Interviewer: The surface this nanobody covers is mostly helical, with a strand and loops alongside, and belongs to a YCII-related domain-containing protein from a Mycobacterium species. The target sequence is: MPDSKSPGQEHSSPPTQDYWVAVCTPEDTASDDDIAEILPTHLQWVRSVEDSNQLFLAGPLLSGPGVRRGSGIMIFRASDESAALDIANQDPFTTSGLRTFVLYHWQPNEGSLSLHLTLSDRRYEWR

The starting nanobody is: EVQLVESGGGLVQAGDSLRLSCTASGRTISIFLMAWFRQAPGKEREFVSVINWYIGKTDYADSVRGRFSISADSAKNTVYLQMNSLKPEDTAVYYCAVRFAGGPIRGITESDLDHWGQGTQVTVSS

Co-folded model of the target and the binder:
């Protein structure tokens, strides 16, 4: 069924969750050994952000202009820029001087998600 | 919309000490690092010291290492620069600056900073 044009002005929108995208780039002086040394501490920190429901998605950038080992994206749930900066600035990669980021206020307006849950197996996968 | 207010500058004699303060105020925004730069008459602005807001790691220009000490009071959004054993060559306008997002913590240059204070004059007479 084709989506019809939205009605006139909709009622007041429900509060939307604000998302903040940190595009992370290793510093030129950061070696692969430096990254490997801090990586366990970084992942421990990432888990804490995830456990506190402040992380929407995160992962490495694998290719593209300027991309190299340590490049990545982290998408945070935060109410404003200052809160998002406070999360991102605590990254052990960042506090050790190995990685910097650029932060974007992001609103996901289009897309689709498919999740396959197998209750008997207690498994999920993205489809 | 952040404002940086420096204070503590003045005229002193060689060998004296001064303590500079810089307070960030205005819109609440997270700060990654705060730095001091200085500009002597007819010279380019040069790095003096930096402190990382989250872990307290510091760095200093070689010309001041051992004489100057930077510290922070994050509850007050304030950084201090304790300047001991002042020399006439320390005469300059001292600027406070901030970087909001993560970045280099060594080899800091002017282009690494997002916002600057108005500066405070330090004059060291011989």
């Amino acid at each position: 069924m084709p989506d019809s044009k939205s009605p006139g002005q909709e009622h007041s929108s429900p509060p939307t969750q604000d998302y903040w995208v940190a595009v992370c780039t290793p510093e030129d002086t950061a070696s692969d050994d430096d990254i490997a040394e801090i990586l366990p501490t970084h992942l421990q920190w990432v888990r804490s952000v995830e456990d506190s429901n402040q992380l929407f998605l995160a992962g490495p950038l694998l290719s593209g202009p300027g991309v190299r080992r340590g490049s990545g994206i982290m998408i945070f749930r935060a109410s404003d820029e200052s809160a998002a900066l406070d999360i991102a600035n605590q990254d052990p990669f960042t506090t050790s001087g190995l990685r910097t980021f650029v932060l974007y206020h992001w609103q996901p307006n289009e897309g689709s998600l498919s999740l396959h849950l197998t209750l008997s197996d207690r498994r999920y996968e993205w489809r | 919309e952040v404002q940086l207010v420096e204070s503590g500058g003045g005229l002193v004699q060689a060998g004296d000490s001064l303590r500079l303060s810089c307070t960030a105020s205005g819109r609440t925004i997270s700060i990654f690092l705060m730095a001091w730069f200085r500009q002597a008459p007819g010279k380019e602005r040069e790095f003096v010291s930096v402190i990382n807001w989250y872990i307290g790691k510091t760095d200093y220009a070689d010309s001041v290492r051992g004489r100057f000490s930077i510290s922070a009071d994050s509850a007050k959004n304030t950084v201090y620069l304790q300047m001991n054993s002042l020399k006439p060559e320390d005469t300059a306008v001292y600027y406070c600056a901030v970087r909001f997002a993560g970045g280099p913590i060594r080899g800091i240059t002017e282009s690494d900073l997002d916002h600057w204070g108005q500066g405070t004059q330090v004059t060291v007479s011989s």

Numbering runs sequentially along each chain, with no antibody scheme. How do the two meet?

Designer: The binder's CDR1 and CDR2 loops lie against the target's helical stretch from Ser82 to Thr95, while CDR3 reaches target Asn89, Gly97, Thr100 and Phe101. Every structure and outcome here comes from computation, with no laboratory measurement behind it.

Interviewer: The first candidate is Y54N/P104K. Binder Tyr54 hydrogen-bonds to target Asp86 and rests against Asn89 and Gln90, while binder Pro104 grazes target Glu27. How would these mutations change the interaction?

Designer: They are predicted to weaken it. Lys104 gains a backbone hydrogen bond to target Glu27, and binder Arg99 bonds to target Thr100. But Asn54 hardly reaches the helix, and binder Ile55 loses target Thr95. The CDR2 losses probably outweigh the gains.

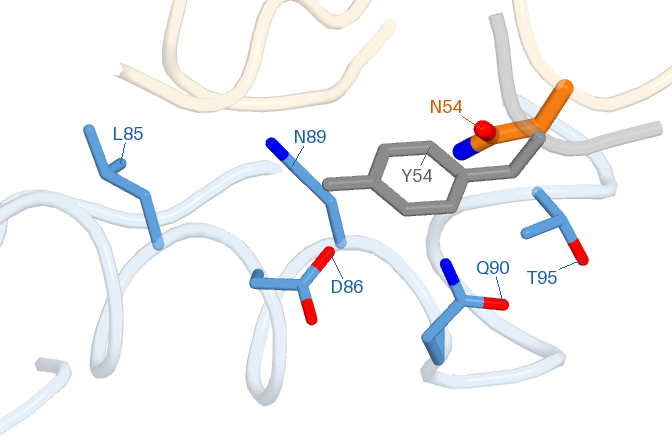
Y54N near target Asp86, Asn89 and Gln90, with the old side chain gray, the new one orange and target residues blue. Dashes in these pictures mark polar contacts in a single prediction; the text follows the consensus of the predictions, so the two can differ.

Interviewer: Binder Phe100 bonds through its backbone to target Asn89, and binder Gly103 brushes target Glu27 and Thr100. True or false: F100D/G103E would boost affinity.

Designer: False; predicted affinity falls sharply, and no reliable pose emerges. Two new acids near target Glu27 and the hydrophobic Leu85 may be poorly accommodated.

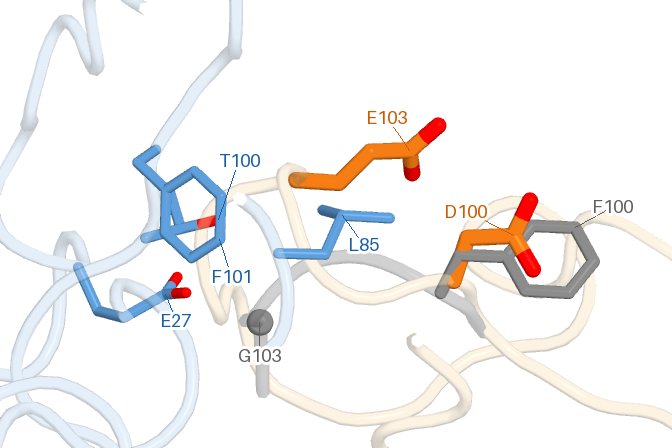
F100D/G103E on the earlier pose, with target Glu27, Leu85, Thr100 and Phe101.

Interviewer: In CDR1, Ser30 makes a backbone bond to target Ser82 and touches Leu85 and Asp86. Binder Phe32 lies against target Asn89, Thr94 and Thr95. Would S30N/F32S strengthen the grip?

Designer: No, the modelled grip is far weaker, with no dependable placement. Serine cannot cover the surface an aromatic ring does, although Asn30 could share the blame.

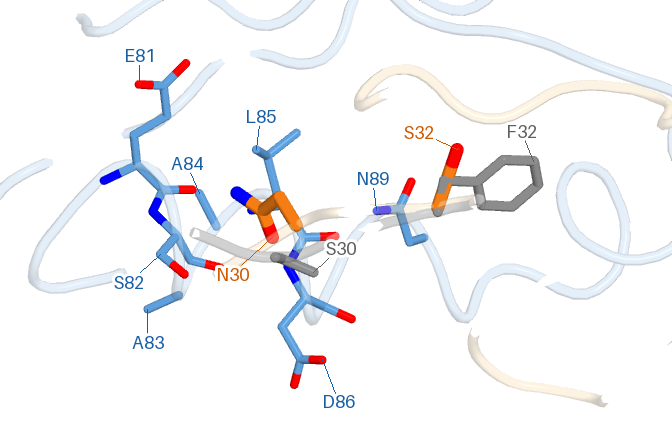
S30N/F32S on the earlier pose, with target Ser82, Leu85, Asp86 and Asn89.

Interviewer: Binder Arg99 only skims target Thr100, and binder Ile105 sits against target Gly97. Where does R99G/I105N land relative to the best design so far?

Designer: Far below it, and the prediction cannot place the binder with confidence. Removing two substantial side chains might loosen CDR3 as well as costing a hydrophobic contact.

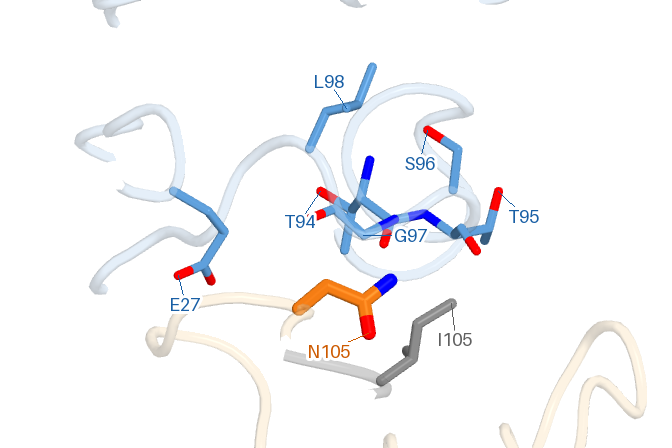
I105N on the earlier pose, with target Glu27, Thr95 and Gly97.

Interviewer: Binder Ala101 touches target Phe101, and binder Pro104 has its light contact with target Glu27. What would A101P/P104T do to the interaction?

Designer: It is expected to weaken it greatly, leaving the pose uncertain. Proline restricts the backbone, and at binder position 101 it falls between two residues that bond to target Asn89. Distortion there is plausible, but Thr104 is not tested separately.

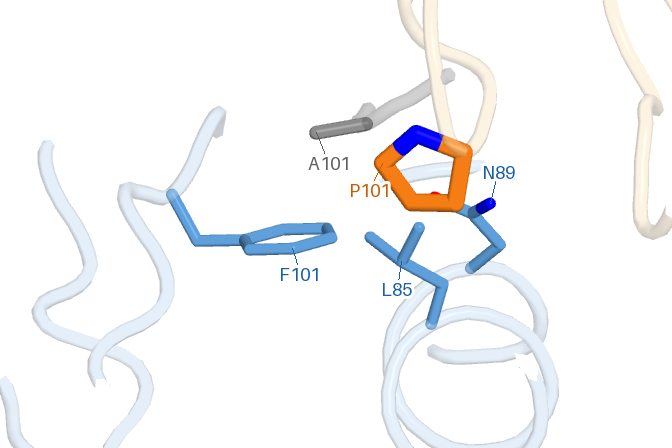
A101P on the earlier pose, with target Leu85, Asn89 and Phe101.

Interviewer: Binder Ile55 leans on target Thr95, and binder Arg99 is just within reach of target Thr100. True or false: I55R/R99V would raise affinity.

Designer: False; computed affinity drops steeply, without a trustworthy pose. A long, charged arginine may be a poor substitute for compact packing against threonine, or CDR3 may depend on Arg99 for its shape.

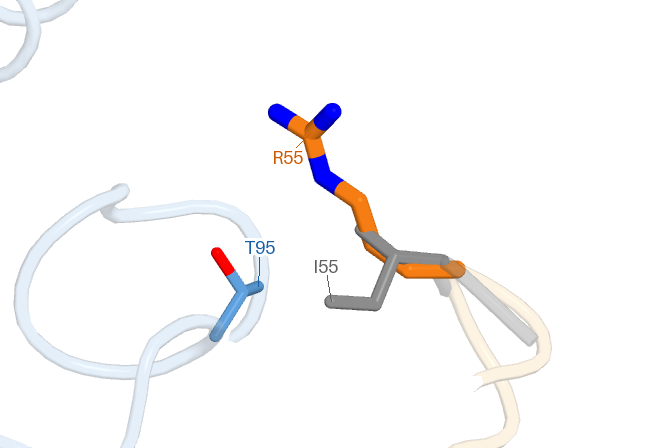
I55R on the earlier pose, beside target Thr95.

Interviewer: Binder Ile29 contacts target Leu85, and binder Tyr54 spans target Asp86, Asn89 and Gln90. Would I29S/Y54R tighten the hold?

Designer: No, the predicted hold is much weaker and the binder finds no clear position. Arginine could in principle pair with target Asp86, but the candidate gives up both a flat ring and a hydrophobic contact, which may matter more.

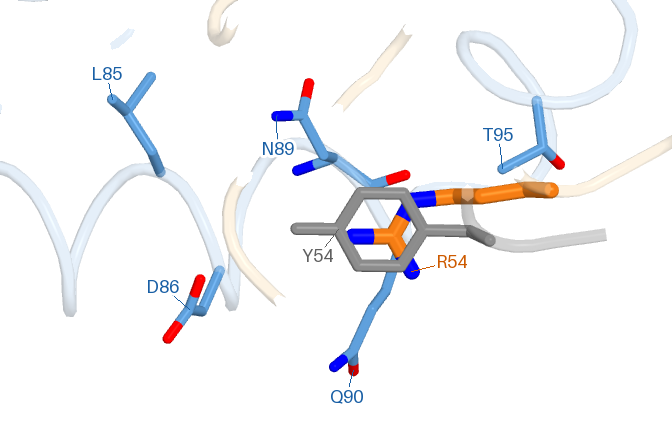
Y54R near target Asp86, Asn89 and Gln90.

Interviewer: Binder Ser30 sits by target Ser82, Leu85 and Asp86, while the backbone of binder Gly102 bonds to target Asn89 and Thr100. Where does S30A/G102F rank?

Designer: Far below the best design so far, with no credible modelled complex. Glycine lets a backbone approach closely, so I suspect a phenyl ring has no room there.

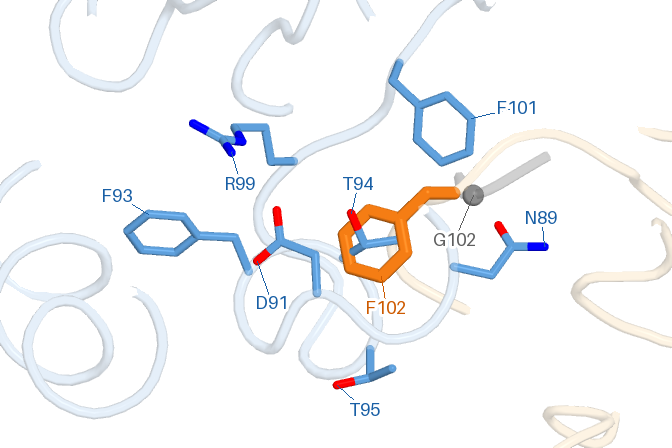
G102F on the earlier pose, with target Asn89, Thr94 and Phe101.

Interviewer: S30H/F100L changes that same serine, along with binder Phe100 and its backbone bond to target Asn89. How would the interaction respond?

Designer: It would weaken severely in the prediction, and the pose is unresolved. Histidine may crowd the helix, or leucine may support CDR3 less well.

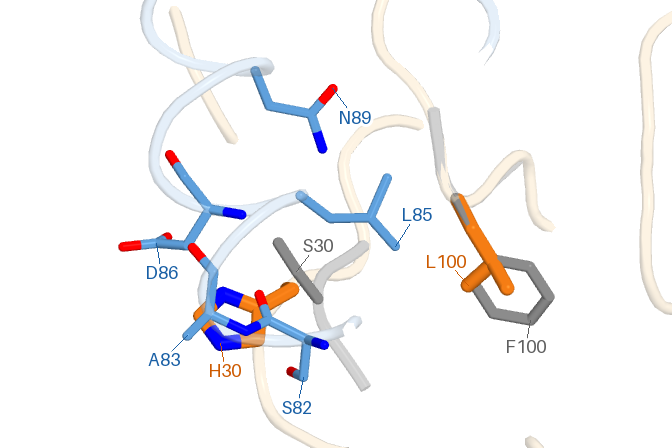
S30H/F100L on the earlier pose, with target Ser82, Leu85, Asp86 and Asn89.

Interviewer: I55D/F100L pairs that leucine with a mutation at binder Ile55, which rests on target Thr95. True or false: affinity goes up.

Designer: False; predicted affinity goes down. Leu100 keeps the backbone bond to target Asn89, but Asp55 scarcely touches Thr95, so lost packing is a likely cost. Since leucine allows a pose here, His30 looks more suspect in the previous candidate.

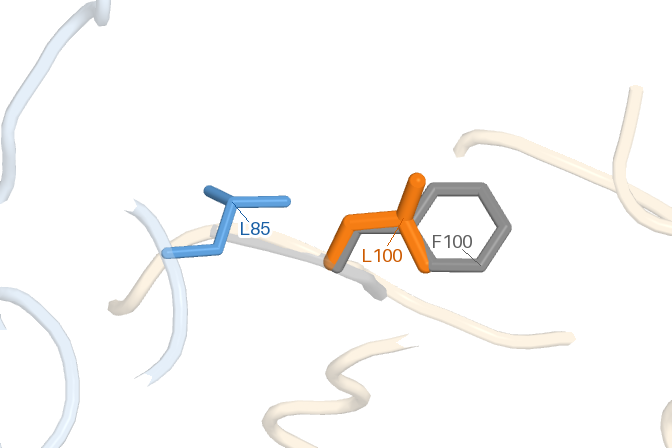
F100L beside target Leu85.

Interviewer: The design still has Ile29 against target Leu85 and Pro104 grazing target Glu27. Would I29R/P104A strengthen the grip?

Designer: Yes, it strengthens predicted binding, and both mutations carry forward. Arg29 lies against target Ala83. Ala104 makes a backbone bond to target Glu27 and packs against it and Gly97. Binder Arg27 gains a salt bridge to target Glu81 and a hydrogen bond to Ser82, while binder Ser30 moves its backbone bond from target Ser82 to Asn89 and leaves Asp86. Replacing proline frees a backbone NH, and arginine may suit this acidic helix, but neither mutation can take sole credit.

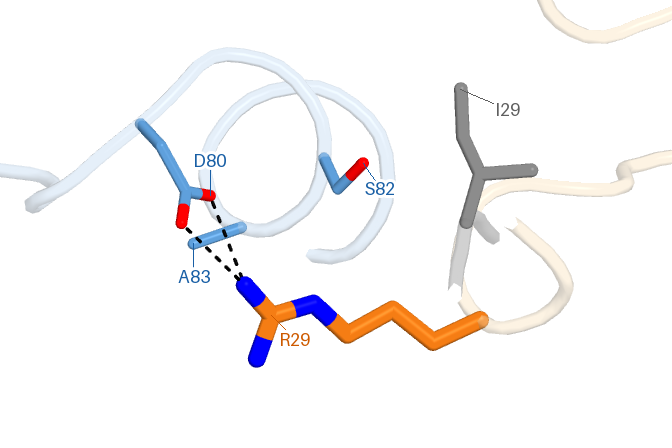
I29R with the old binder laid onto the new pose, near target Asp80, Ser82 and Ala83.

Interviewer: In that design, binder Arg99 hydrogen-bonds to target Thr100, and binder Ala104 meets target Glu27 and Gly97. Where does R99Y/A104S land?

Designer: Far below the best design so far, with no convincing predicted pose. Serine is a small change, so I lean toward the loss of Arg99 as the cause. All three replacements there accompany large drops, though always with a second mutation.

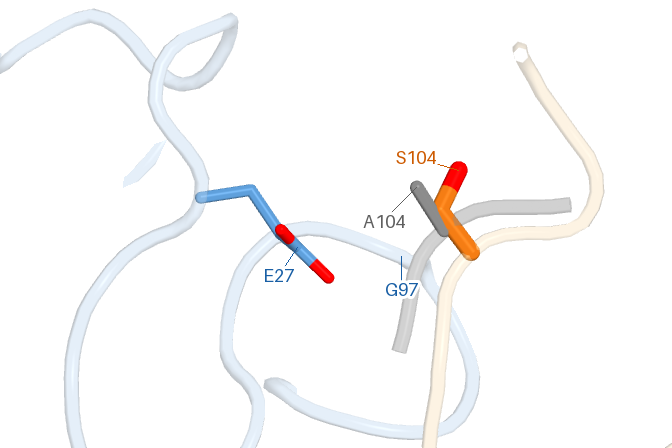
A104S on the earlier pose, with target Glu27 and Gly97.

Interviewer: Binder Arg27 engages target Glu81 and Ser82, and binder Gly102 bonds to target Asn89 and Thr100. How would R27A/G102F alter the interaction?

Designer: It is predicted to weaken it greatly, and no firm pose remains. Alanine cannot make arginine's side-chain bonds, and Phe102 again may crowd the closely fitting CDR3.

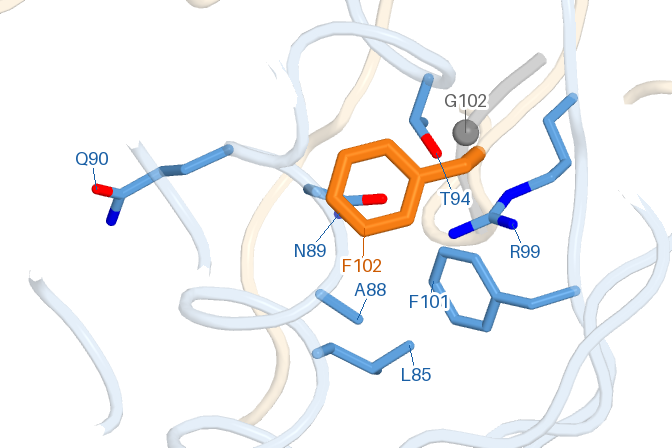
G102F on the earlier pose, with target Asn89, Thr94 and Phe101.

Interviewer: Binder Arg29 touches target Ala83. Binder Gly103 lightly brushes target Glu27, Thr94, Gly97, Arg99 and Thr100. True or false: R29S/G103V would improve affinity.

Designer: False; modelled affinity falls a long way. Ser29 gains a hydrogen bond to target Ser82, but binder Arg27 loses its own, and binder Arg99 loses its bond to target Thr100. Val103 only skims target Glu27 and Thr100. A branched side chain may disturb the turn, and the lost positive charge may hurt too.

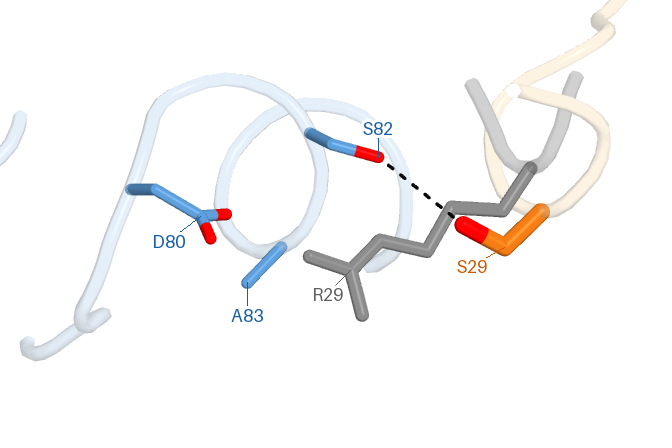
R29S near target Asp80, Ser82 and Ala83.

Interviewer: Binder Arg29 is still on target Ala83, and binder Ser30 touches target Ser82 and Leu85 while bonding to Asn89. Would R29K/S30G give a firmer grip?

Designer: Yes, predicted binding strengthens, making this the best design so far. Lys29 lies against target Ser82 and Asp86, keeping a positive charge by the acidic helix. Gly30 retains the backbone bond to target Asn89. Having no side chain may let the loop settle more comfortably, though the two effects cannot be separated.

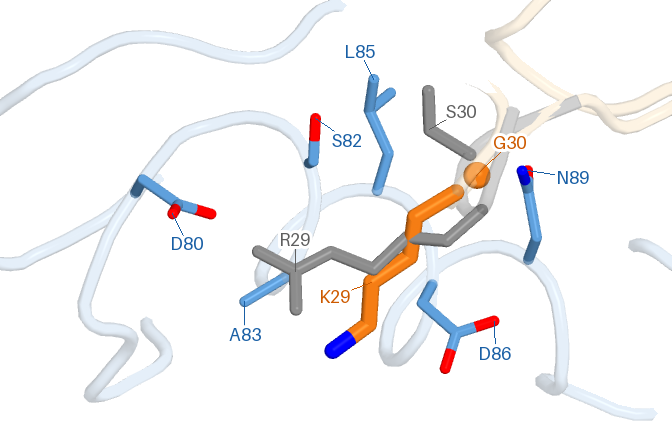
R29K/S30G near target Ser82, Ala83, Asp86 and Asn89.

Interviewer: Now binder Arg27 hydrogen-bonds to target Ser82, and binder Gly30 to target Asn89. Where does R27T/G30K fall against that design?

Designer: Far below it in the prediction. Thr27 makes no lasting contact, and Lys30 only grazes the helix, without the bond to target Asn89. Binder Lys29 leaves target Asp86 for a salt bridge with Glu81, and binder Thr28 gains a backbone bond to target Ser82. The loop seems displaced, and its new bonds apparently do not compensate.

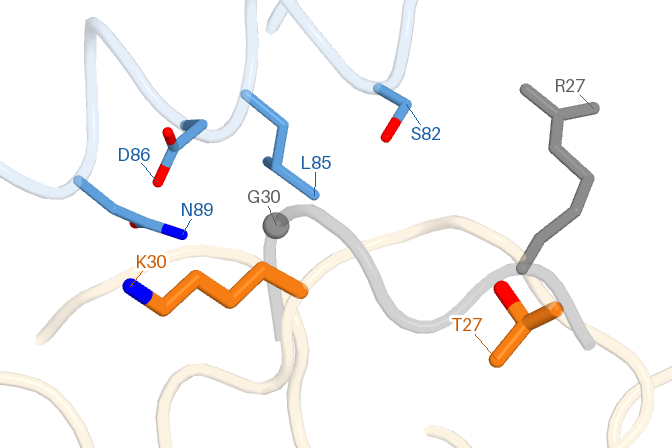
R27T/G30K near target Ser82, Leu85, Asp86 and Asn89.

Interviewer: Binder Gly30 bonds to target Asn89, which binder Ile31 just brushes. What would G30R/I31V do to the interaction?

Designer: It is expected to weaken it sharply, with no settled pose. Valine is a conservative swap, so bulk at binder position 30 is the likelier problem, consistent with the histidine and lysine candidates.

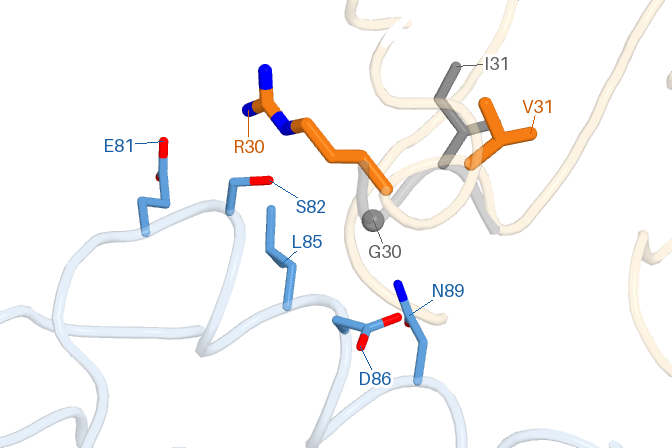
G30R/I31V near target Ser82, Leu85, Asp86 and Asn89.

Interviewer: Binder Gly30 and Gly102 both make backbone bonds to target Asn89, and Gly102 also bonds to target Thr100. True or false: G30N/G102A would boost affinity.

Designer: False; predicted affinity drops heavily, and the placement is unreliable. Even modest side chains may obstruct these close approaches, though either mutation could be responsible.

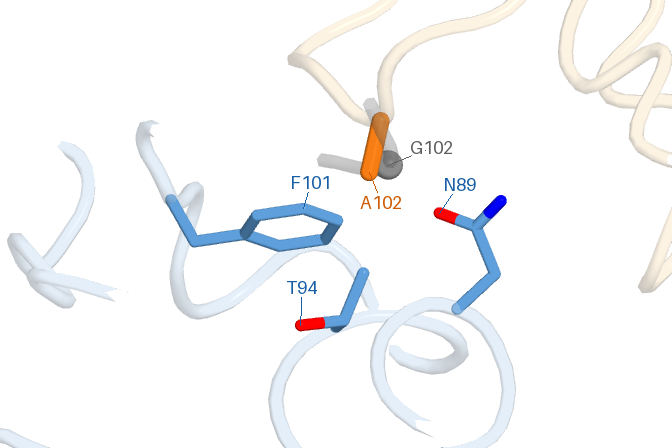
G102A near target Asn89, Thr94 and Phe101.

Interviewer: Which design comes out best overall?

Designer: The one carrying I29K/S30G/P104A. It ranks far above the start and has a confidently predicted interface. Its sequence is: EVQLVESGGGLVQAGDSLRLSCTASGRTKGIFLMAWFRQAPGKEREFVSVINWYIGKTDYADSVRGRFSISADSAKNTVYLQMNSLKPEDTAVYYCAVRFAGGAIRGITESDLDHWGQGTQVTVSS

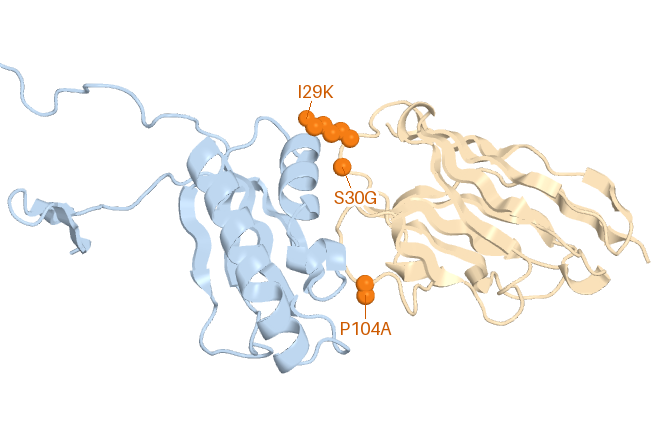
The final complex, with the target pale blue, the binder pale orange and side chains that differ from the start as orange spheres.

Interviewer: What does this target want from a binder?

Designer: The predictions favor close backbone contact with target Asn89, made by binder Gly30, Phe100 and Gly102. They favor glycine at binder positions 30, 102 and 103, and alanine at 104 against target Glu27 and Gly97. Along the target's acidic helix, they favor long, positive side chains, with binder Arg27 at Ser82 and Lys29 at Ser82 and Asp86.

Around that center, the favored design keeps aromatic Phe32 and Tyr54 over the helical surface, and hydrophobic Ile55 on target Thr95, whose backbone also bonds to binder Asn52. In CDR3 it keeps Arg99 bonded to target Thr100, Phe100 on target Leu85 and the small Ala101 on target Phe101.

The predictions argue against bulk at the glycines, proline at binder position 101, acids replacing hydrophobic residues, and stripping away the aromatic rings or the arginines at 27 and 99. Because the mutations all come in pairs, each single-position preference remains an inference.